# Reshaping a nanobody against pyocin activator protein PrtN

The target is pyocin activator protein PrtN.

Target sequence: MNTQFLLMAQYDGAAIIPLERVCADYFSHLTPEKMKMKVAAGEIDLPLVRMENSQKSARGVHLTDLANYLDERHRTAKEEHEKLMGRRTLRRAS

Starting nanobody, numbered sequentially rather than by an antibody scheme: QVQLQESGGGLVQAGGSLRLSCAASGNVSSISVTGWYRQAPGKERELVASILSTGITDYADSVKGRFTISRDNAKNTVYLQMNSLKPEDTAVYYCAAKVRGTSYRGIGNEAFWSYWGQGTQVTVSS

Predicted complex (target, then binder):
Amino acid sequence: MNTQFLLMAQYDGAAIIPLERVCADYFSHLTPEKMKMKVAAGEIDLPLVRMENSQKSARGVHLTDLANYLDERHRTAKEEHEKLMGRRTLRRAS
Amino acid sequence: QVQLQESGGGLVQAGGSLRLSCAASGNVSSISVTGWYRQAPGKERELVASILSTGITDYADSVKGRFTISRDNAKNTVYLQMNSLKPEDTAVYYCAAKVRGTSYRGIGNEAFWSYWGQGTQVTVSS
């Protein structure tokens, strides 16, 4: 089951998920305001969508972008885990 | 409130077919996801098929190519067509539905689902 299907089921097929919801579900350590600051600083690679050109406009996250972000975090975590398993193997052999 | 009623279970020989129905009543326009679970004796309940209100479907690997989930919007009924049945498909089958805006847990969490049917027994003899 791919990440995009899972998110479509979770978010009732919404194309844009409200930032407040994304924070509550996937970034529970961040308020939406802190999330905006981290995205602007380049610390979180997740585009934020404004529905209007106003800075007061609510922010959202496109479902595909959230899926890609989650897949990348998974890939990175898997690579780091495999490196740990390799280090344990080398220590045992030496 | 939504009520779900399964039907179509029964005894069938291996290689046979059955069609399960999940009729929804009440506030049916609020349903965003419908799924079929099964629970065999001594096993944990598993999601075998799901359909979004948009019509997009997904299947467990164990039933792909044999089971088809579909929906008739005029009758507010979701079907599970089960072909090429095996003794391993023997289980109680449950219909479940998620209401829009009620849970943002993942579909693999049983708390995702807002309503459950009573279950219908499917028995596949060898």
């Amino acid at each position: 089951m791919n990440t995009q299907f899972l998110l479509m089921a979770q978010y009732d097929g919404a194309a844009i998920i409200p930032l407040e919801r994304v924070c509550a579900d996937y970034f529970s350590h961040l308020t939406p305001e802190k999330m905006k600051m981290k995205v602007a600083a380049g610390e979180i690679d997740l585009p934020l969508v404004r529905m209007e050109n106003s800075q007061k406009s609510a922010r959202g996250v496109h479902l595909t972008d959230l899926a890609n972000y989650l897949d990348e975090r998974h890939r990175t975590a898997k690579e780091e885990h495999e490196k740990l398993m390799g280090r344990r193997t080398l220590r045992r052999a030496s | 409130q939504v009520q779900l009623q399964e039907s179509g279970g029964g005894l069938v020989q291996a290689g046979g077919s059955l069609r399960l129905s999940c009729a929804a009543s009440g506030n049916v326009s609020s349903i965003s996801v419908t799924g079929w679970y099964r629970q065999a004796p001594g096993k944990e309940r598993e999601l075998v098929a799901s359909i979004l209100s948009t019509g997009i479907t997904d299947y467990a690997d164990s039933v792909k190519g044999r089971f088809t989930i579909s929906r008739d919007n005029a009758k507010n009924t979701v079907y599970l067509q089960m072909n090429s049945l095996k003794p391993e498909d023997t289980a109680v089958y449950y219909c479940a539905a998620k209401v829009r805006g009620t849970s943002y847990r993942g579909i693999g969490n049983e708390a995702f689902w807002s309503y459950w049917g009573q279950g219908t027994q499917v028995t596949v003899s060898s």

Every structure and outcome here comes from computer prediction, with nothing measured in a lab.

## The binder's loops along target residues Phe5 to Asp12

The first mutant combines p.Leu52Tyr, p.Asp58Glu and p.Ser103Thr. In the binder's CDR2, Leu52 rests on target Phe5, Met8 and Ala9, and Asp58 on target Met1 and Phe5, while Ser103 in CDR3 grazes target Gln10. Here the replacements sharply lower predicted binding, so the starting design remains the parent sequence, the best so far and the base for the next mutant. No reliable bound arrangement emerges. Tyrosine may be too bulky against the target helix, though its effect is not isolated.

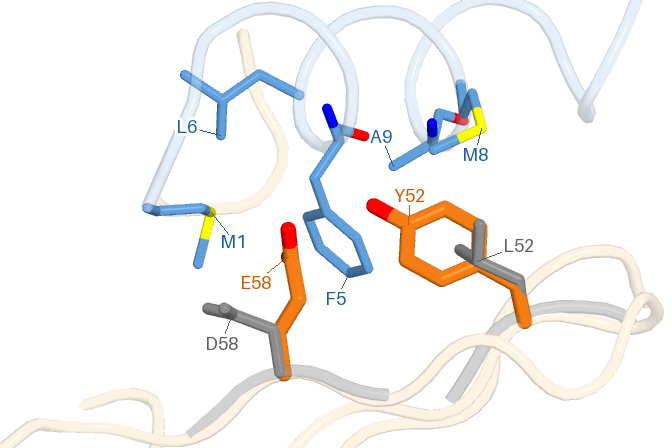
Replacements p.Leu52Tyr and p.Asp58Glu overlaid on the parent's pose near target Met1, Phe5, Met8 and Ala9, with old side chains gray, new ones orange and target residues blue. These views use one predicted model apiece and draw its polar contacts as dashes; the text follows the consensus of the predictions, so the two can differ.

The next mutant carries p.Val33Thr, p.Thr57Ser and p.Ser103Asn. Val33 in CDR1 lies against target Ala9, while binder Thr57 and Ser103 brush target Phe5 and Gln10, respectively. Note on this trio: predicted binding stays put, and the parent sequence is kept. Binder Thr33 only grazes Ala9, Asn103 has no lasting partner, and Ile107 leaves Ala9, suggesting some slack in these contacts.

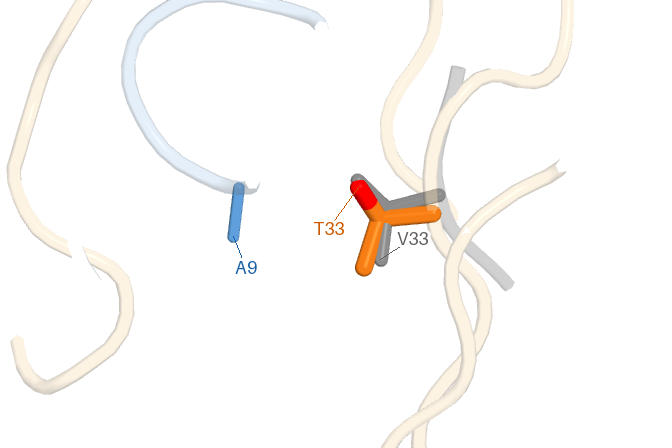
Replacement p.Val33Thr beside target Ala9.

Replacement p.Arg105Leu alters a CDR3 arginine that just reaches target Gln10. After this change, the binder is predicted to bind far more loosely, and the mutant is dropped. It cannot be placed on the target with confidence, a result that the faint original contact does not explain.

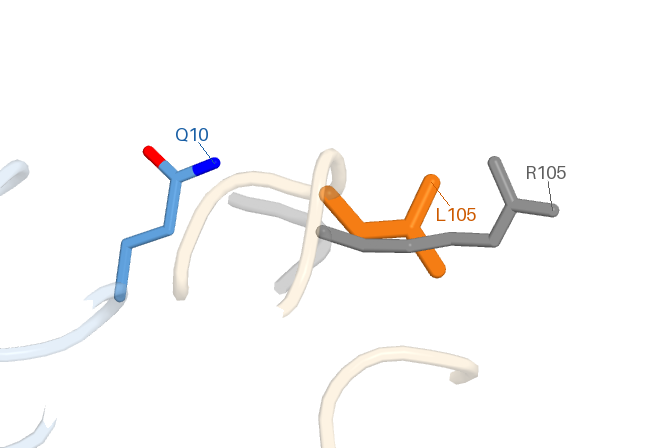
Replacement p.Arg105Leu overlaid on the parent's pose near target Gln10.

Replacements p.Val33Thr and p.Thr57Ser return, now with p.Ser114Asn. Binder Val33 meets target Ala9, Thr57 skims target Phe5, and Ser114 in CDR3 has no regular partner. The predicted effect on binding is detrimental, so the parent sequence stands. No dependable complex is found. The first two replacements are tolerated alongside p.Ser103Asn, so suspicion falls on p.Ser114Asn or this particular combination.

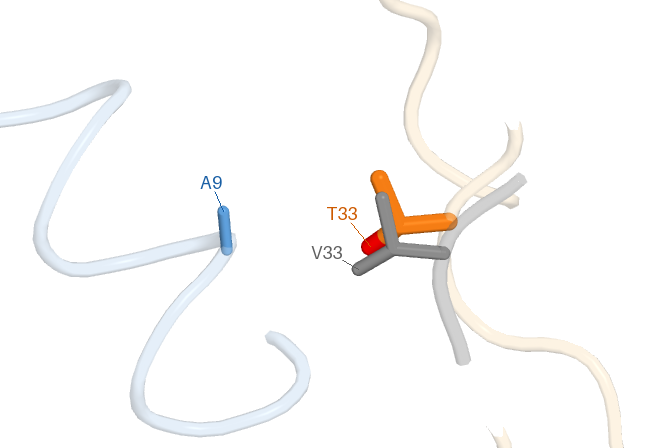
Replacement p.Val33Thr with target Ala9.

Another mutant joins p.Ser32Asn, p.Ser50Gly and p.Tyr104Leu, one in each CDR. Binder Ser32 hydrogen-bonds to target Asp12, and Ser50 grazes target Phe5. Binder Tyr104 lies against target Gln10, Tyr11 and Arg21, with a backbone hydrogen bond to Gln10. Predicted affinity shows a steep decline from the parent sequence, which is retained. With no trustworthy pose the cause is uncertain, but losing a broad aromatic surface or disturbing the bond to Asp12 could each contribute.

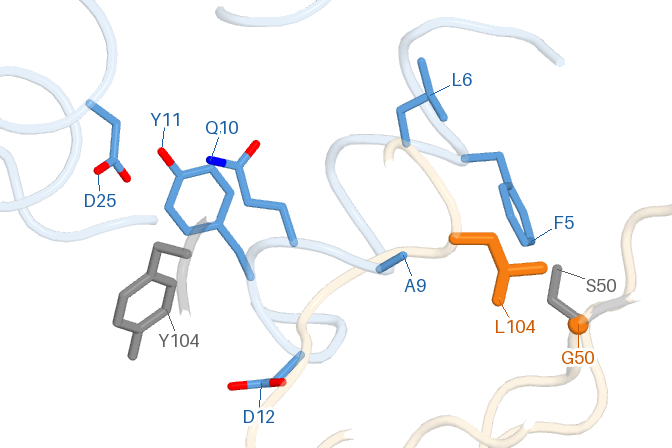
Replacements p.Tyr104Leu and p.Ser50Gly overlaid on the parent's pose near target Phe5, Gln10, Tyr11 and Asp12.

## CDR3 and the binder's Leu52

Replacement p.Gly108Tyr puts a large ring at a CDR3 position with no stable target contact. The resulting nanobody is predicted to be about as tight a binder as the parent sequence, and the mutant is set aside. Binder Tyr108 reaches target Met1, so there seems to be room for the ring, but an added contact does not guarantee a gain.

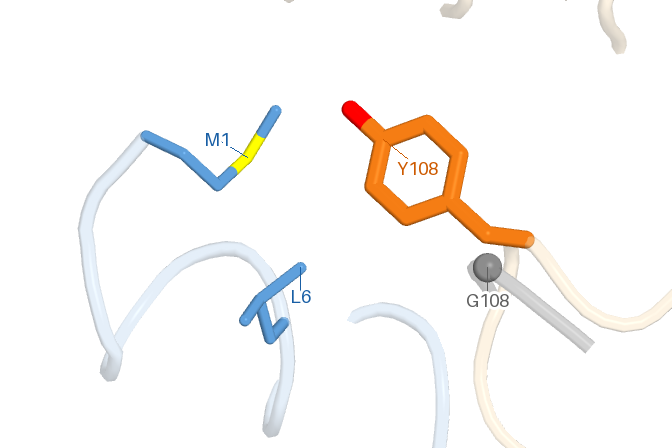
Replacement p.Gly108Tyr near target Met1 and Leu6.

Replacement p.Gly101Ala adds a methyl group to a CDR3 residue whose backbone hydrogen-bonds to target Asp12. Here the change greatly lowers predicted binding, and glycine stays. No convincing complex is modelled. Glycine allows tight spacing and backbone angles that other residues resist, and the loop may need either to reach Asp12.

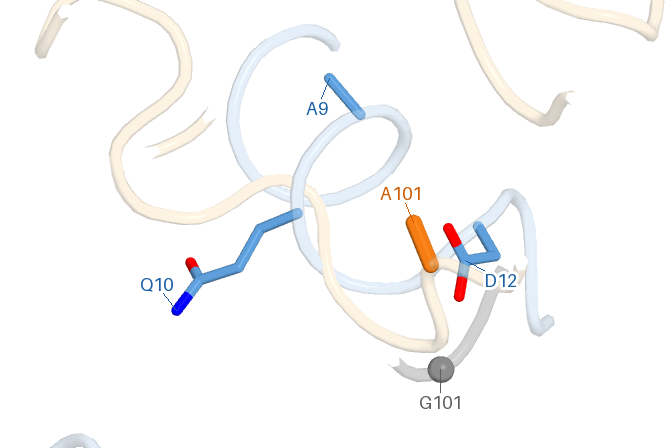
Replacement p.Gly101Ala overlaid on the parent's pose near target Ala9, Gln10 and Asp12.

Replacement p.Leu52Val shortens the binder side chain that covers target Phe5, Met8 and Ala9. Note on this mutant: predicted binding goes down, and leucine is retained. The bound position becomes uncertain. Valine is still hydrophobic, so this patch probably selects for length and shape as well.

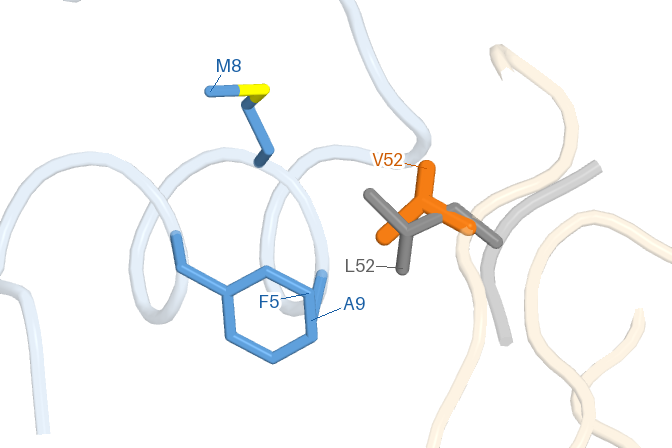
Replacement p.Leu52Val facing target Phe5, Met8 and Ala9.

Next come p.Leu52His, p.Arg100Lys and p.Ile107Phe. Binder Leu52 covers that same patch, while in CDR3 Arg100 leans on target Asp12 and Ile107 on target Ala9. After these replacements, the binder is expected to bind far more loosely, and none is kept. No reliable pose appears. A polar histidine plausibly suits the nonpolar patch poorly, although the other two changes may share the blame.

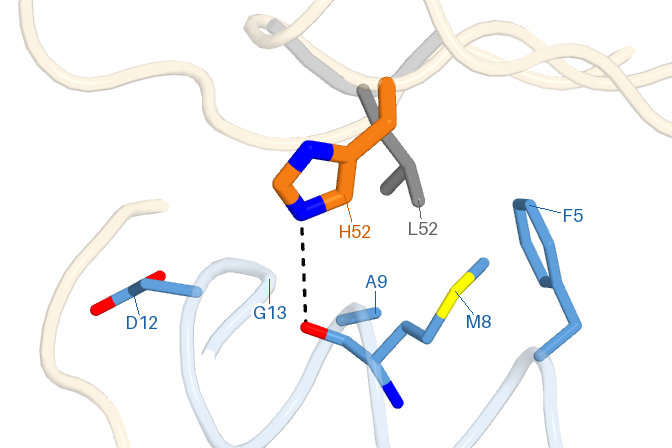
Replacement p.Leu52His near target Phe5, Met8, Ala9 and Asp12.

The following mutant combines p.Thr57Ser, p.Gly106Leu and p.Gly108Tyr. Binder Thr57 skims target Phe5, and neither CDR3 glycine has a consistent partner. The predicted effect on binding is strongly favorable, and this mutant becomes the parent sequence.

Binder Tyr108 now lies against target Met1 and Leu6, Leu106 brushes target Gln10 and Tyr26, and Ser57 still skims Phe5. Meanwhile, binder Tyr104 gives up its packing against Gln10, and Ile107 its packing against Ala9. Replacing two glycines may stiffen CDR3 while covering more nonpolar surface. Since p.Gly108Tyr alone is neutral and the other two are not tested singly, the credit belongs to the combination.

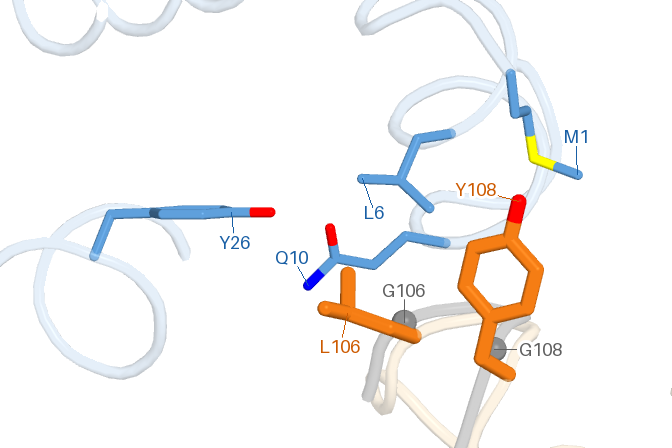
Replacements p.Gly106Leu and p.Gly108Tyr among target Met1, Leu6, Gln10 and Tyr26.

## Around target Gln10 and Phe5

Replacement p.Arg105Gln removes a positive charge from the binder where it lightly touches target Gln10. Predicted affinity shows no real departure from the parent sequence, which stays in place. Binder Gln105 keeps that light touch, and Ile107 regains target Ala9. Given the earlier result with leucine, position 105 may need polarity more than charge, though the two mutants have different parents.

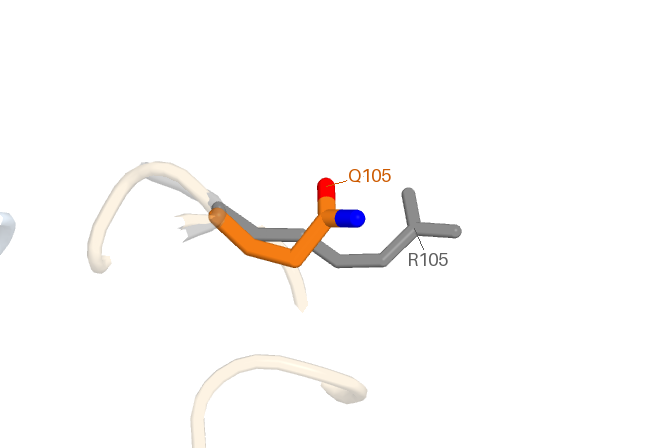
Replacement p.Arg105Gln, with no target residue near enough to draw.

Now p.Leu52Ile, p.Ser103Glu and p.Phe112Lys are made together. Binder Leu52 sits on target Phe5, Met8 and Ala9, Ser103 grazes target Gln10, and Phe112 in CDR3 presses on Ala9. The result is modelled as a much looser binder than the parent sequence and is discarded.

The nanobody shifts on the target. Its Ile52 keeps leucine's partners and Glu103 meets target Leu6, Ala9 and Gln10, but Lys112 finds no lasting contact. Binder Leu47 gains target Met1, Tyr104 gains target Tyr26, and Arg100 forms a salt bridge with target Asp12. However, binder Ser32 and Val33 let go of Asp12 and Ala9, respectively. The new contacts apparently cannot make up for those lost by CDR1 and position 112.

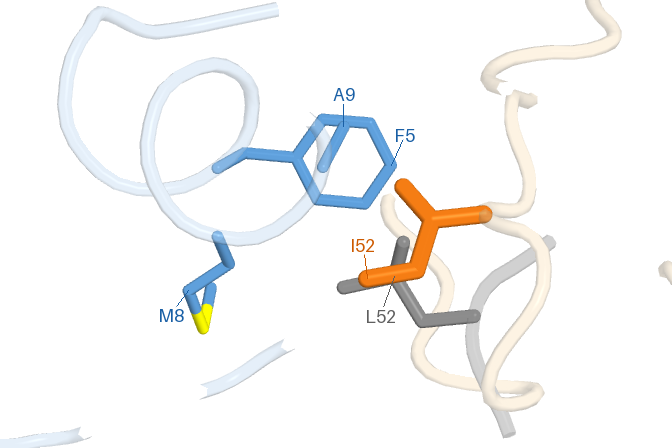
Replacement p.Leu52Ile against target Phe5, Met8 and Ala9.

Replacement p.Ser57Tyr enlarges a CDR2 residue at the fringe of target Phe5. Here the change keeps predicted binding steady, and serine remains. Tyrosine touches Phe5 just as faintly, suggesting that this side chain contributes little to the interface.

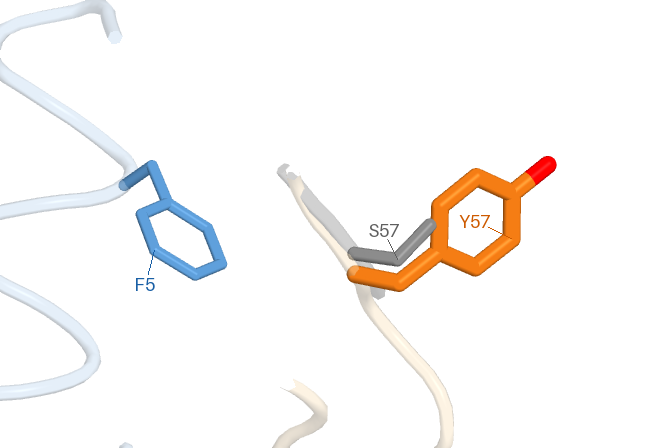
Replacement p.Ser57Tyr beside target Phe5.

Within CDR3, p.Arg100Gly, p.Gly101Pro and p.Leu106Phe come together. Binder Arg100 rests on target Asp12, the Gly101 backbone bonds to it, and Leu106 brushes target Gln10 and Tyr26. Note on this set: predicted binding goes far down, and the parent sequence is unchanged. The mutant has no credible bound position. Proline lacks a backbone amide hydrogen and restricts the chain, so a need for glycine at 101 would fit both this result and the alanine one, though the other replacements may also matter.

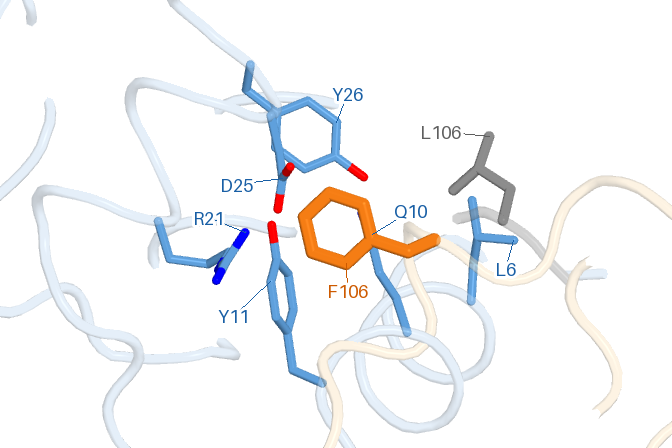
Replacement p.Leu106Phe overlaid on the parent's pose near target Leu6, Gln10, Tyr11 and Tyr26.

Another CDR3 mutant carries p.Arg100Lys, p.Ser103Gly and p.Ile107Met. In the parent sequence, Arg100 contacts target Asp12, Ser103 skims target Gln10, and Ile107 lies on target Met1. After these replacements, the binder is expected to bind much as before, so they are not adopted. Binder Lys100 and Gly103 keep the old contacts, while Met107 turns to target Phe5. Lysine probably stands in for arginine because it preserves a long, positive side chain beside the acidic Asp12.

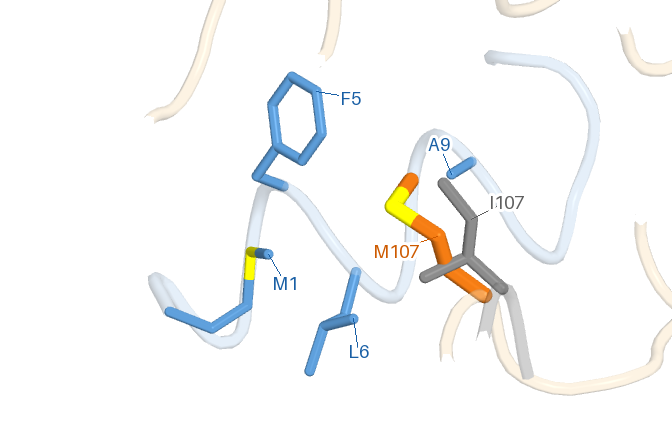
Replacement p.Ile107Met near target Met1, Phe5, Leu6 and Ala9.

Replacement p.Ile56Thr puts a smaller, more polar residue where CDR2 touches target Phe5 and Met8. The computed effect on binding is neutral, and isoleucine is kept. Binder Thr56 holds Phe5 but loses Met8, so that particular contact appears dispensable.

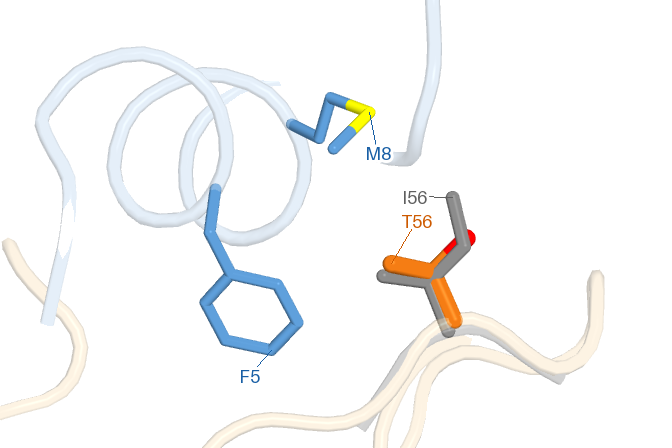
Replacement p.Ile56Thr beside target Phe5 and Met8.

## Target Asp12 and the target's N-terminus

Replacement p.Ser32Lys brings a positive charge to the CDR1 position that nestles against target Asp12 and hydrogen-bonds to it. Predicted affinity shows a large decline from the parent sequence, so serine stays. Binder Lys32 still touches Asp12, but the hydrogen bond is gone and binder Arg100 loses its contact there. Opposite charges seem to be insufficient when a long side chain crowds a site suited to a small hydroxyl.

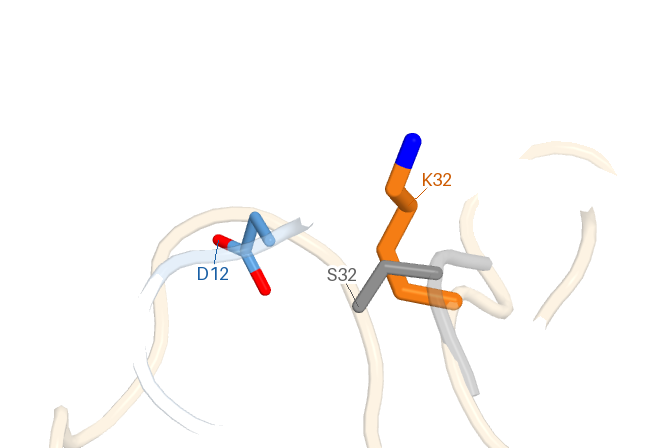
Replacement p.Ser32Lys next to target Asp12.

Replacement p.Ile107Pro changes the CDR3 residue lying on target Met1. The resulting nanobody is predicted to be a tighter binder than the parent sequence and takes its place. Binder Pro107 settles against target Leu6 and Ala9. Framework Leu47 and CDR2 Ser50 now meet Met1, and binder Asp58 gains a hydrogen bond to the backbone of target Asn2. Proline may fix the loop in a shape that lets the target's N-terminus tuck against the nanobody, which a flexible methionine would not enforce.

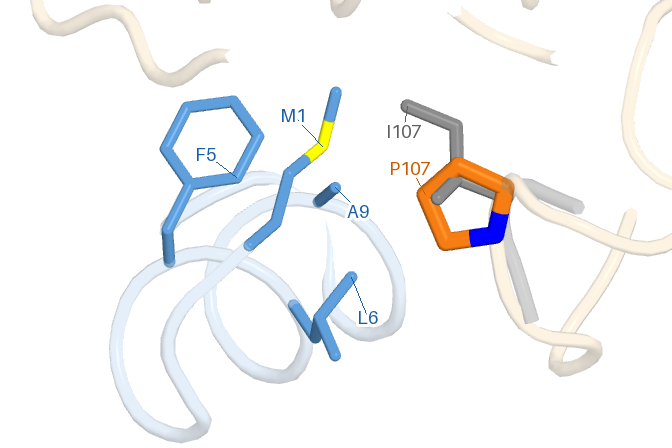
Replacement p.Ile107Pro among target Met1, Phe5, Leu6 and Ala9.

Replacement p.Asp58Ile removes a CDR2 carboxylate. The aspartate touches target Met1 and Phe5 and hydrogen-bonds to both the backbone and side chain of target Asn2. Here the change sharply lowers predicted binding, and aspartate is retained. Binder Ile58 touches Asn2 and Phe5, but its side chain cannot form hydrogen bonds. Binder Leu47 and Ser50 also lose Met1, and Ile56 loses target Met8, suggesting that the polar bonds hold the surrounding packing in place.

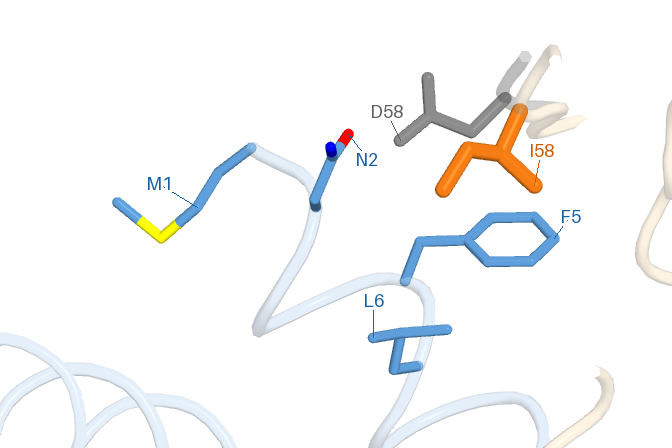
Replacement p.Asp58Ile near target Met1, Asn2, Phe5 and Leu6.

## The whole interface

The best design carries p.Thr57Ser, p.Gly106Leu, p.Ile107Pro and p.Gly108Tyr. Its predicted binding is far better than that of the starting nanobody, and its interface is modelled with moderate confidence.

Final sequence: QVQLQESGGGLVQAGGSLRLSCAASGNVSSISVTGWYRQAPGKERELVASILSTGISDYADSVKGRFTISRDNAKNTVYLQMNSLKPEDTAVYYCAAKVRGTSYRLPYNEAFWSYWGQGTQVTVSS

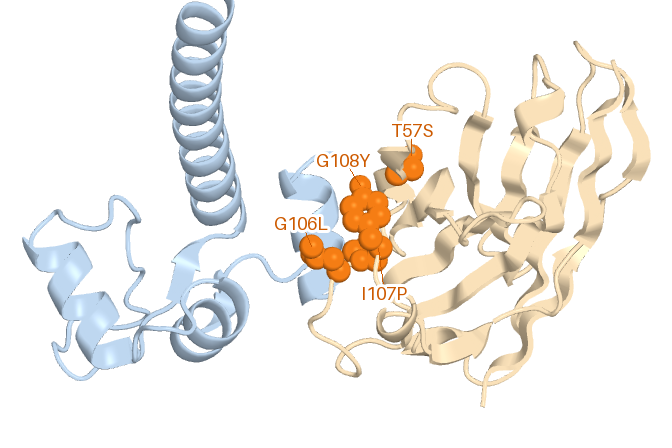
The final complex, with the target pale blue, the binder pale orange and side chains that differ from the start as orange spheres.

The predictions favor a closely fitted, largely nonpolar cover over target Met1, Phe5, Leu6, Met8 and Ala9. On the binder, this means leucine at 52, supported by Val33, Ile56 and Phe112, and the CDR3 stretch of Leu106, Pro107 and Tyr108 around target Leu6. Binder Tyr104 extends the contact to target Tyr11 and Arg21.

They also favor polar anchors at both ends of this patch. At one end, binder Asp58 hydrogen-bonds to target Asn2, and Tyr108 to the backbone of target Met1. At the other, target Asp12 takes hydrogen bonds from the binder's small Ser32 and Gly101 and a salt bridge from its Lys98, a position never varied here.

Binder positions 56 and 57 allow some variation, as do 100 with lysine and 103 with glycine or asparagine. The predictions argue against shortening Leu52, adding a side chain at Gly101, placing lysine at 32, or making Asp58 or Arg105 hydrophobic. Replacing the aromatic rings at 104 and 112 also looks risky, although that evidence comes only from combined replacements.